# Editing a minibinder against a Nocardia nova SLT domain protein

The target is a transglycosylase SLT domain-containing protein from Nocardia nova, possibly just one domain of it. Its site combines helices, an exposed strand and loops bearing aromatic side chains. The binder has 84 residues, with a short strand and three helices.

Target sequence: MVGIVTYLALAGGSMAHAAEGGTDWNGTKSQNHSWMKVSRAELATKTVDRACDELDLGDQCNNLVPLIVNEKSNHPNANGYWAENYFSPWRTRSGTW

Starting binder: HVQEQTAPQFLRQPLRDPSNRPRMVLVLKDAERMEREVAAQVARLKAAGAPPDPDLFNDADVAEMRKTVQEMREVLEDFERKHQ

Folding the sequences together gives this model.
């Protein structure tokens, strides 16, 4: 019985809410968007702009950052925030968890 | 909680803060570039005689993107008139 050591907060706690994101674009309708998600805990230590920069999303941060900022402003106690921007037809989706 | 917005609905929220205007201009420029890229792709598919595929963009999609770009321009032009 040695599994207890492996999962103390050191292994998972600080990394469980790392920002994630990507651009899925290949010129088809099924892969035509960018997205990011970020926890409230992570935003306690960095701005939304910094979180997006660390994801290397480039110009897509211009679309995604304002969406996250708006969700945080409207839902300050949510556990986290996500945003998507579809390139065609152009639209955004965003929310919380 | 999920929120979904069209391009003009999206733009109007950040534009309530005038300091966001440069970023929203960049959003418009990216939409314009994407419309041109999709239009070019549609033209190439037609020239190659590509068979119908519901996952591929077509002329109607290009037309919708052009309308969206024009709606975004209108939002930003209206904002610029109010802040002269």

The structures here are computed models, so every effect on binding is a prediction, not a measurement. Each step edits the template, the best design so far, and is compared with it.

## Step 1: Q to L at position 5, D to N at 55, F to W at 57

Problem: Binder Q5 pairs its backbone with target T92, D55 hydrogen-bonds to target T28, K29 and S30, and F57 lies against that loop and S88. How do the replacements fare?

Solution: The variant is a better predicted binder and becomes the template. L5 keeps the pairing, N55 retains only a backbone bond to target K29, and W57 touches target K29, N32 and S88. These sparser contacts do not explain the gain.

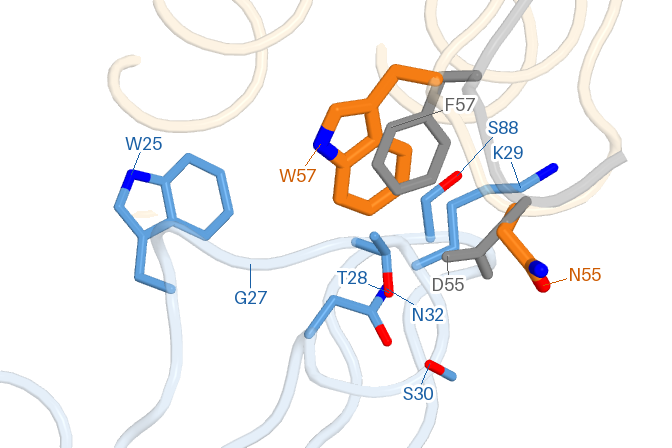
Positions 57 (F to W) and 55 (D to N) near target K29, S30 and S88, with old side chains gray, new ones orange and target residues blue. Only one of the repeated predictions is pictured each time, with dashes for its possible hydrogen bonds; some don't hold up in repeat predictions, and the text doesn't count them.

## Step 2: P to Y at position 14, L to H at 26, E to Y at 64

Problem: Binder P14, L26 and E64 rest on target P66, N62 and P89, respectively. What do aromatic rings do here?

Solution: Computed binding goes down sharply. Y14 adds target L67 and N70, H26 stays on N62, and Y64 bonds to the target W90 backbone. Binder F10 loses W90, so the rings may disturb neighboring packing.

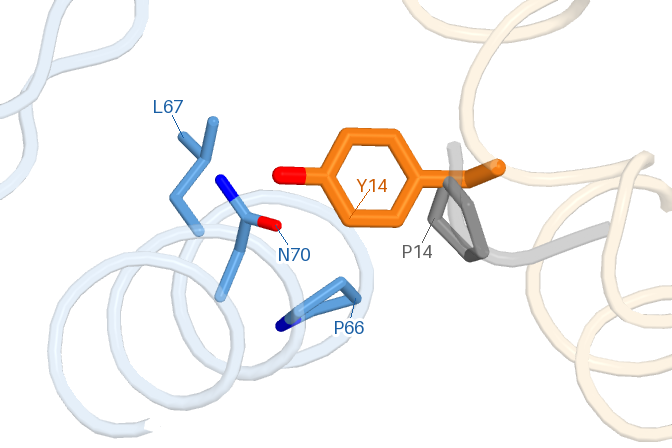
P to Y at position 14, beside target P66, L67 and N70.

## Step 3: Q to E at position 3, E to R at 4, V to H at 27

Problem: Binder Q3 pairs with target S94, E4 forms salt bridges with target R91 and R93, and V27 touches target N62 and N63. Can the charges be rearranged?

Solution: The calculation strongly disfavors this variant and finds no reliable pose. Repulsion between binder R4 and the target arginines is a plausible contributor.

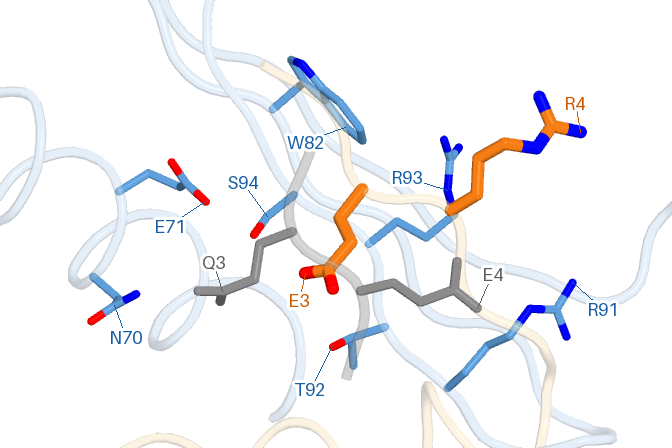
Q to E at position 3 and E to R at 4, laid onto the template's pose near target R91, R93 and S94.

## Step 4: F to Q at position 10, M to R at 34

Problem: Binder F10 sits among target N63, P66, L67, W90 and T92, while M34 touches target W25 and F87. What happens when both turn polar?

Solution: The pair is expected to enhance affinity and is carried forward. Q10 hydrogen-bonds to target N85 and W90, and R34 lies against F87 and W90. The amide may satisfy polar groups that phenylalanine cannot, though either edit could be responsible.

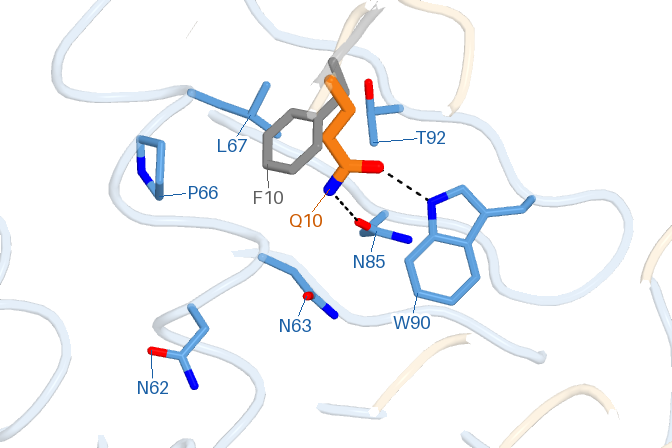
F to Q at position 10, among target P66, N85, W90 and T92.

## Step 5: H to Q at position 1, R to L at 34, Q to W at 41

Problem: Binder H1 hydrogen-bonds to target E71 and H75, R34 contacts target F87 and W90, and Q41 grazes target W25. How does this trio compare?

Solution: It is a much poorer predicted binder. L34 keeps both aromatic partners and W41 reaches target V2, W25 and G27, but Q1 loses its bonds and binder Q10 loses N85. The extra packing may not repay those losses.

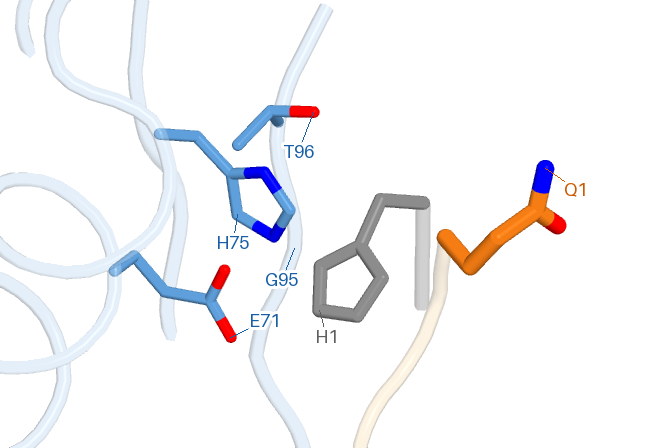
H to Q at position 1, near target E71 and H75.

## Step 6: R to Y at position 34, W to F at 57, E to D at 64

Problem: Binder R34 touches target F87 and W90, W57 covers target W25, K29, N32 and S88, and E64 brushes target P89. What follows from moving the aromatic bulk?

Solution: Computed binding goes up, making this the template. Y34 contacts target W25, F87 and W90 and hydrogen-bonds to S88. F57 keeps only K29, and D64 remains peripheral. Tyrosine plausibly suits an aromatic patch with a polar rim, although its effect is not isolated.

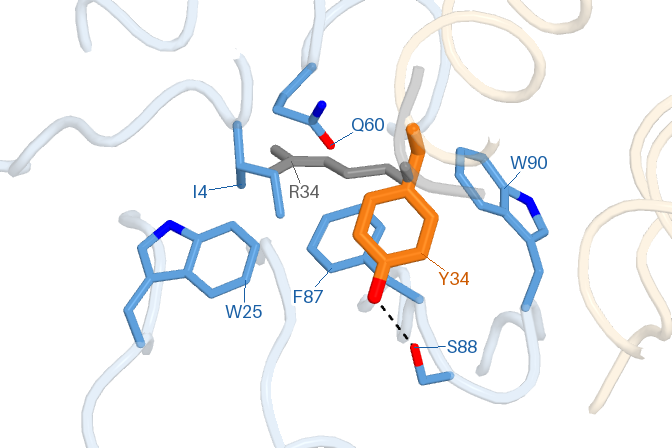
R to Y at position 34, among target W25, F87, S88 and W90.

## Step 7: H to Q at position 1, Y to N at 34, D to L at 61

Problem: Binder H1 bonds to target E71 and H75, Y34 fills the aromatic patch, and D61 forms a salt bridge with target K29. Are they replaceable?

Solution: The edits are expected to hurt badly, and no dependable pose emerges. Losing both ring packing and a charge pair may be the cause.

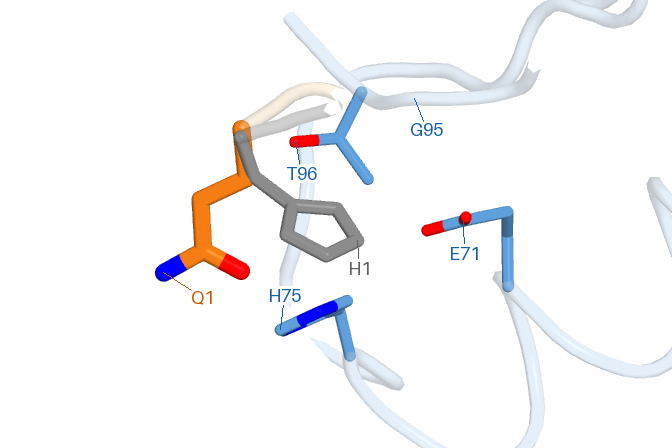
H to Q at position 1, with target E71, H75 and G95.

## Step 8: E to L at position 4, M to I at 65

Problem: Binder E4 forms a salt bridge with target R93, and M65 leans on target W90. Do branched hydrophobic residues suit them?

Solution: This pair is expected to reduce affinity greatly. L4 still touches R93 but cannot pair with its charge, and I65 has no stable contact. Binder Y34 also loses W90, suggesting a loosened patch.

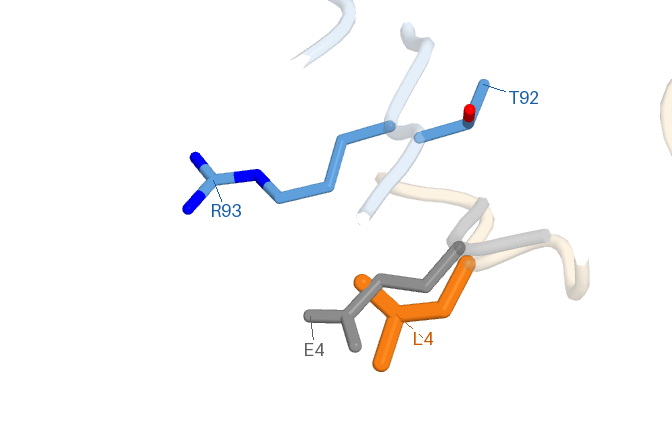
E to L at position 4, beside target T92 and R93.

## Step 9: Q to F at position 10, E to S at 37

Problem: Binder Q10 bonds to target N85 and W90, while E37 has no lasting contact. What does restoring phenylalanine do?

Solution: The result is a poorer predicted binder. F10 regains its broad packing without the hydrogen bonds, and S37 stays free. With step 4, this suggests that polar matching matters more here than bulk.

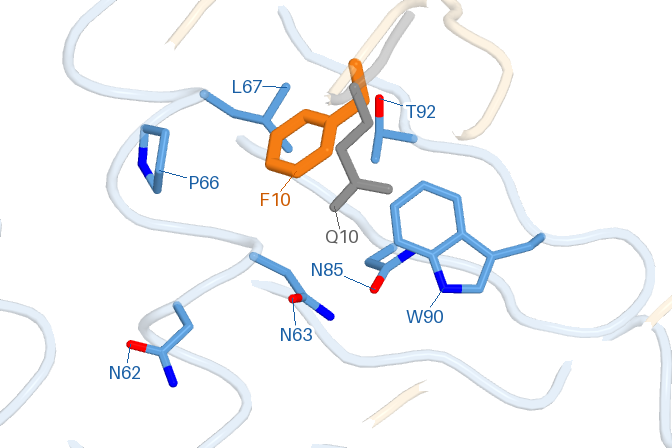
Q to F at position 10, among target L67, N85, W90 and T92.

## Step 10: H to Q at position 1, D to N at 30, E to Q at 37

Problem: Binder H1 bonds to target E71 and H75, D30 bonds to target Q60 and N63 near the like-charged D59, and E37 is free. What do three amides change?

Solution: Computed binding is about level, so the template stays. N30 bonds to target N63 and the D59 backbone, Q1 loses its bonds, and Q37 remains free. Relieved repulsion may offset that loss, or both effects may be small. Q1 alone therefore need not explain steps 5 and 7.

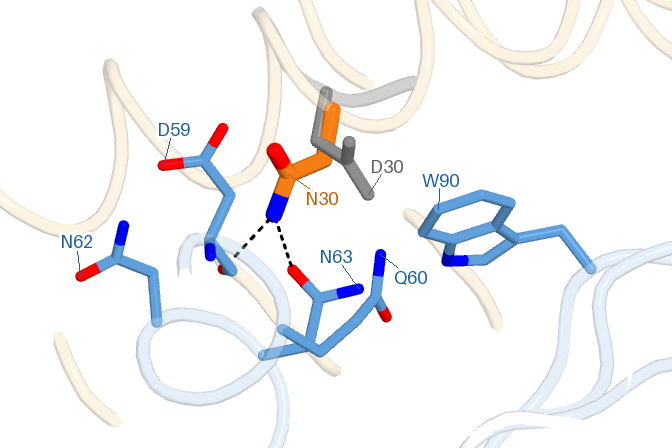
D to N at position 30, near target D59, Q60 and N63.

## Step 11: L to F at position 5, Y to M at 34, F to Y at 57

Problem: Binder L5 pairs with target T92, Y34 occupies the aromatic patch, and F57 rests on target K29. Can the rings be redistributed?

Solution: Predicted binding falls steeply. F5 adds packing on target L67 and T92, and Y57 bonds to N32. However, M34 gives up target S88 and W90, and binder E4 loses its salt bridge, which may outweigh the additions.

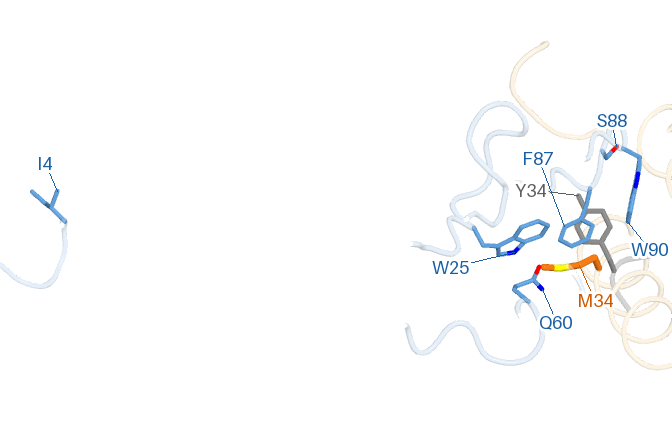
Y to M at position 34, among target W25, F87, S88 and W90.

## Step 12: A to I at position 7, R to F at 33

Problem: Binder A7 sits against target W90, and R33 skims target Q60. How do hydrophobic replacements behave?

Solution: The calculation heavily disfavors them. I7 touches target W90 and R91, while F33 finds no steady partner. Binder Q10 loses N85, perhaps through crowding by isoleucine.

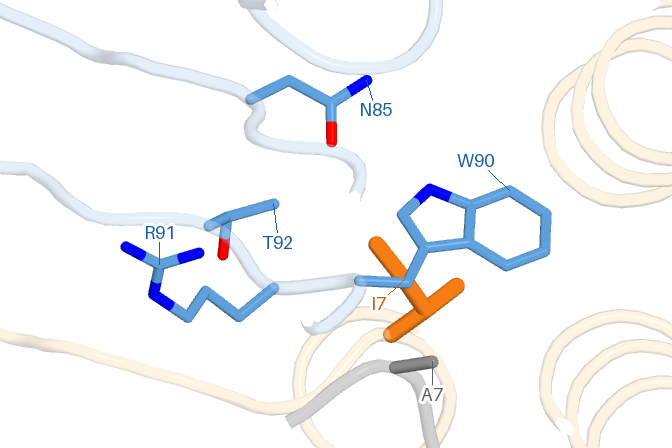
A to I at position 7, beside target N85, W90 and R91.

## Step 13: L to F at position 56, D to Q at 64, M to E at 72

Problem: The backbone of binder L56 bonds to target K29, while D64 and M72 only graze target P89 and W90. Do such light contacts matter?

Solution: The variant is a far poorer predicted binder, with an uncertain pose. The old contacts do not explain why.

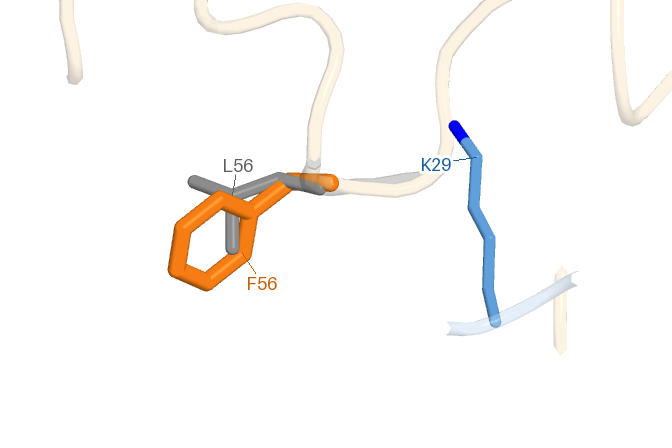
L to F at position 56, laid onto the template's pose by target K29.

## Step 14: R to H at position 23, R to W at 44, P to Y at 54

Problem: Binder R23 forms a salt bridge with target D49 and contacts N62, V65 and P66. Binder R44 is free, and the P54 backbone bonds to target K29. Can aromatics substitute?

Solution: They are expected to reduce affinity severely, leaving no trustworthy pose. Histidine, shorter and mostly neutral, probably cannot maintain the bridge to D49.

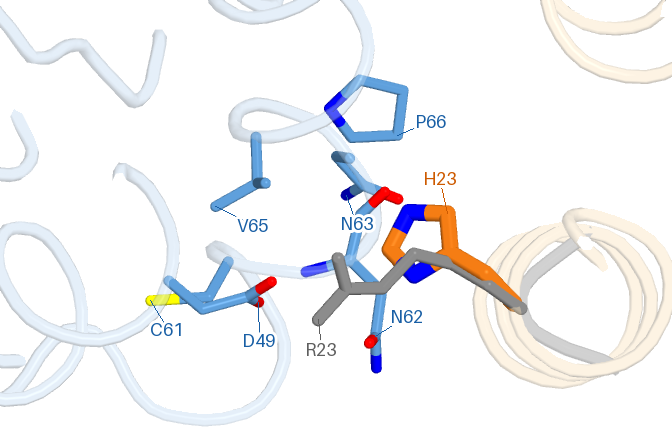
R to H at position 23, laid onto the template's pose near target D49, N62 and P66.

## Step 15: H to Y at position 1, R to W at 33, N to T at 55

Problem: Binder H1 bonds to target E71 and H75, while R33 and N55 brush target Q60 and K29. What do these peripheral edits bring?

Solution: Computed binding drops a long way, and the pose is unresolved. Tyrosine may fit histidine's polar niche poorly, but no edit can be singled out.

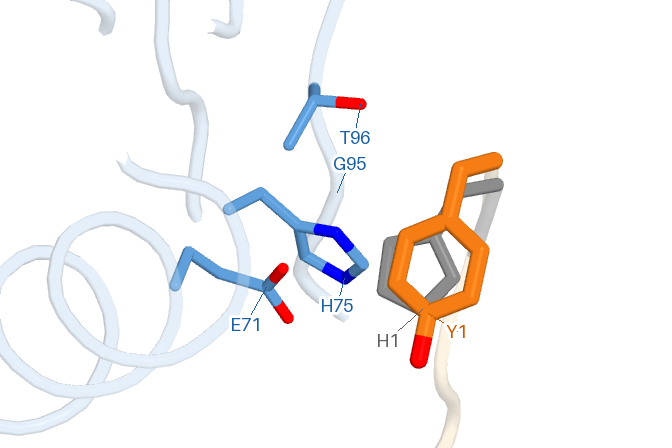
H to Y at position 1, near target E71 and H75.

## Step 16: V to A at position 2, E to R at 4

Problem: Binder V2 nestles against target W82 and R93, and E4 pairs with R93's charge. How does the strand respond?

Solution: The edits are expected to hurt greatly, and the model cannot place the binder confidently. As in step 3, charge repulsion is plausible, here alongside reduced packing.

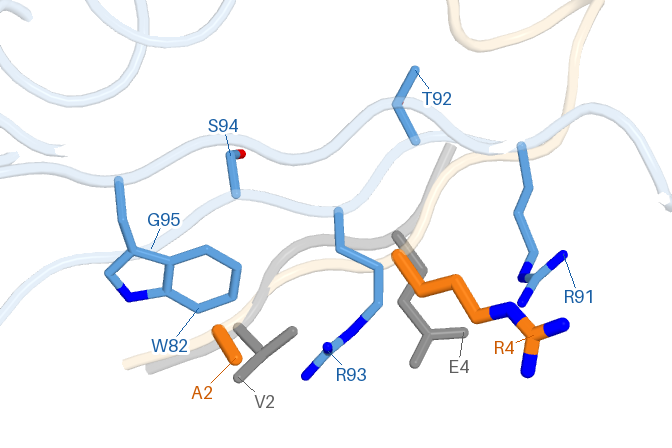
V to A at position 2 and E to R at 4, near target W82, R91 and R93.

## Step 17: Q to V at position 3, T to Y at 68

Problem: Binder Q3 bonds to target S94 through both backbone and side chain, and T68 touches target W90. What do valine and tyrosine offer?

Solution: They make a much poorer predicted binder. V3 keeps only the backbone bond. Y68 touches W90, but binder A7 loses it and Q10 loses N85, hinting at crowding.

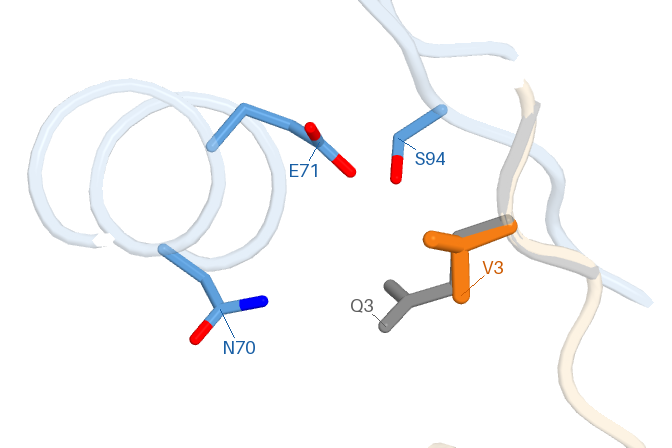
Q to V at position 3, near target N70, E71 and S94.

## Step 18: A to S at position 7, E to P at 37, F to L at 57

Problem: Binder A7 contacts target W90, E37 is free within the second helix, and F57 touches target K29. How does this combination fare?

Solution: It is strongly disfavored by the calculation. The pose shifts: S7 hardly reaches W90, P37 meets target D59 and Q60, L57 touches target W25 and K29, and binder E4 loses its salt bridge. Proline may distort the helix.

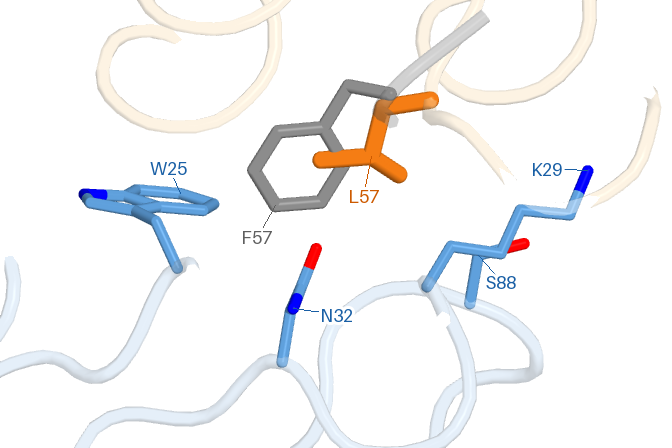
F to L at position 57, with the old binder laid onto the new pose near target W25 and K29.

## The final design

The best design comes from step 6 and is a far better predicted binder than the start, with a confidently modeled interface. It carries Q to L at position 5, F to Q at 10, M to Y at 34, D to N at 55 and E to D at 64.

Final binder: HVQELTAPQQLRQPLRDPSNRPRMVLVLKDAERYEREVAAQVARLKAAGAPPDPNLFNDADVADMRKTVQEMREVLEDFERKHQ

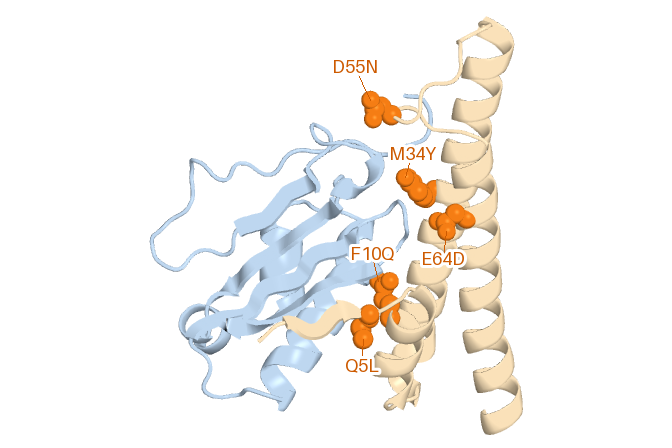
The final complex, with the target pale blue, the binder pale orange and side chains that differ from the start as orange spheres.

## What this target wants

The predictions favor a binder strand paired with target T92 and S94, with valine at position 2 against W82, glutamine at 3 and an acid at 4 facing R93. Around target W90, they favor a small residue at 7, a hydrogen-bonding amide at 10, tyrosine at 34, and the existing M65 and T68. Binder R23 and D61 supply complementary charges for target D49 and K29.

They disfavor a positive charge at position 4, added bulk at 7 or 68, and proline within the second helix. These lessons are inferred from combined edits, and new contacts often fail to raise computed binding when established ones are lost.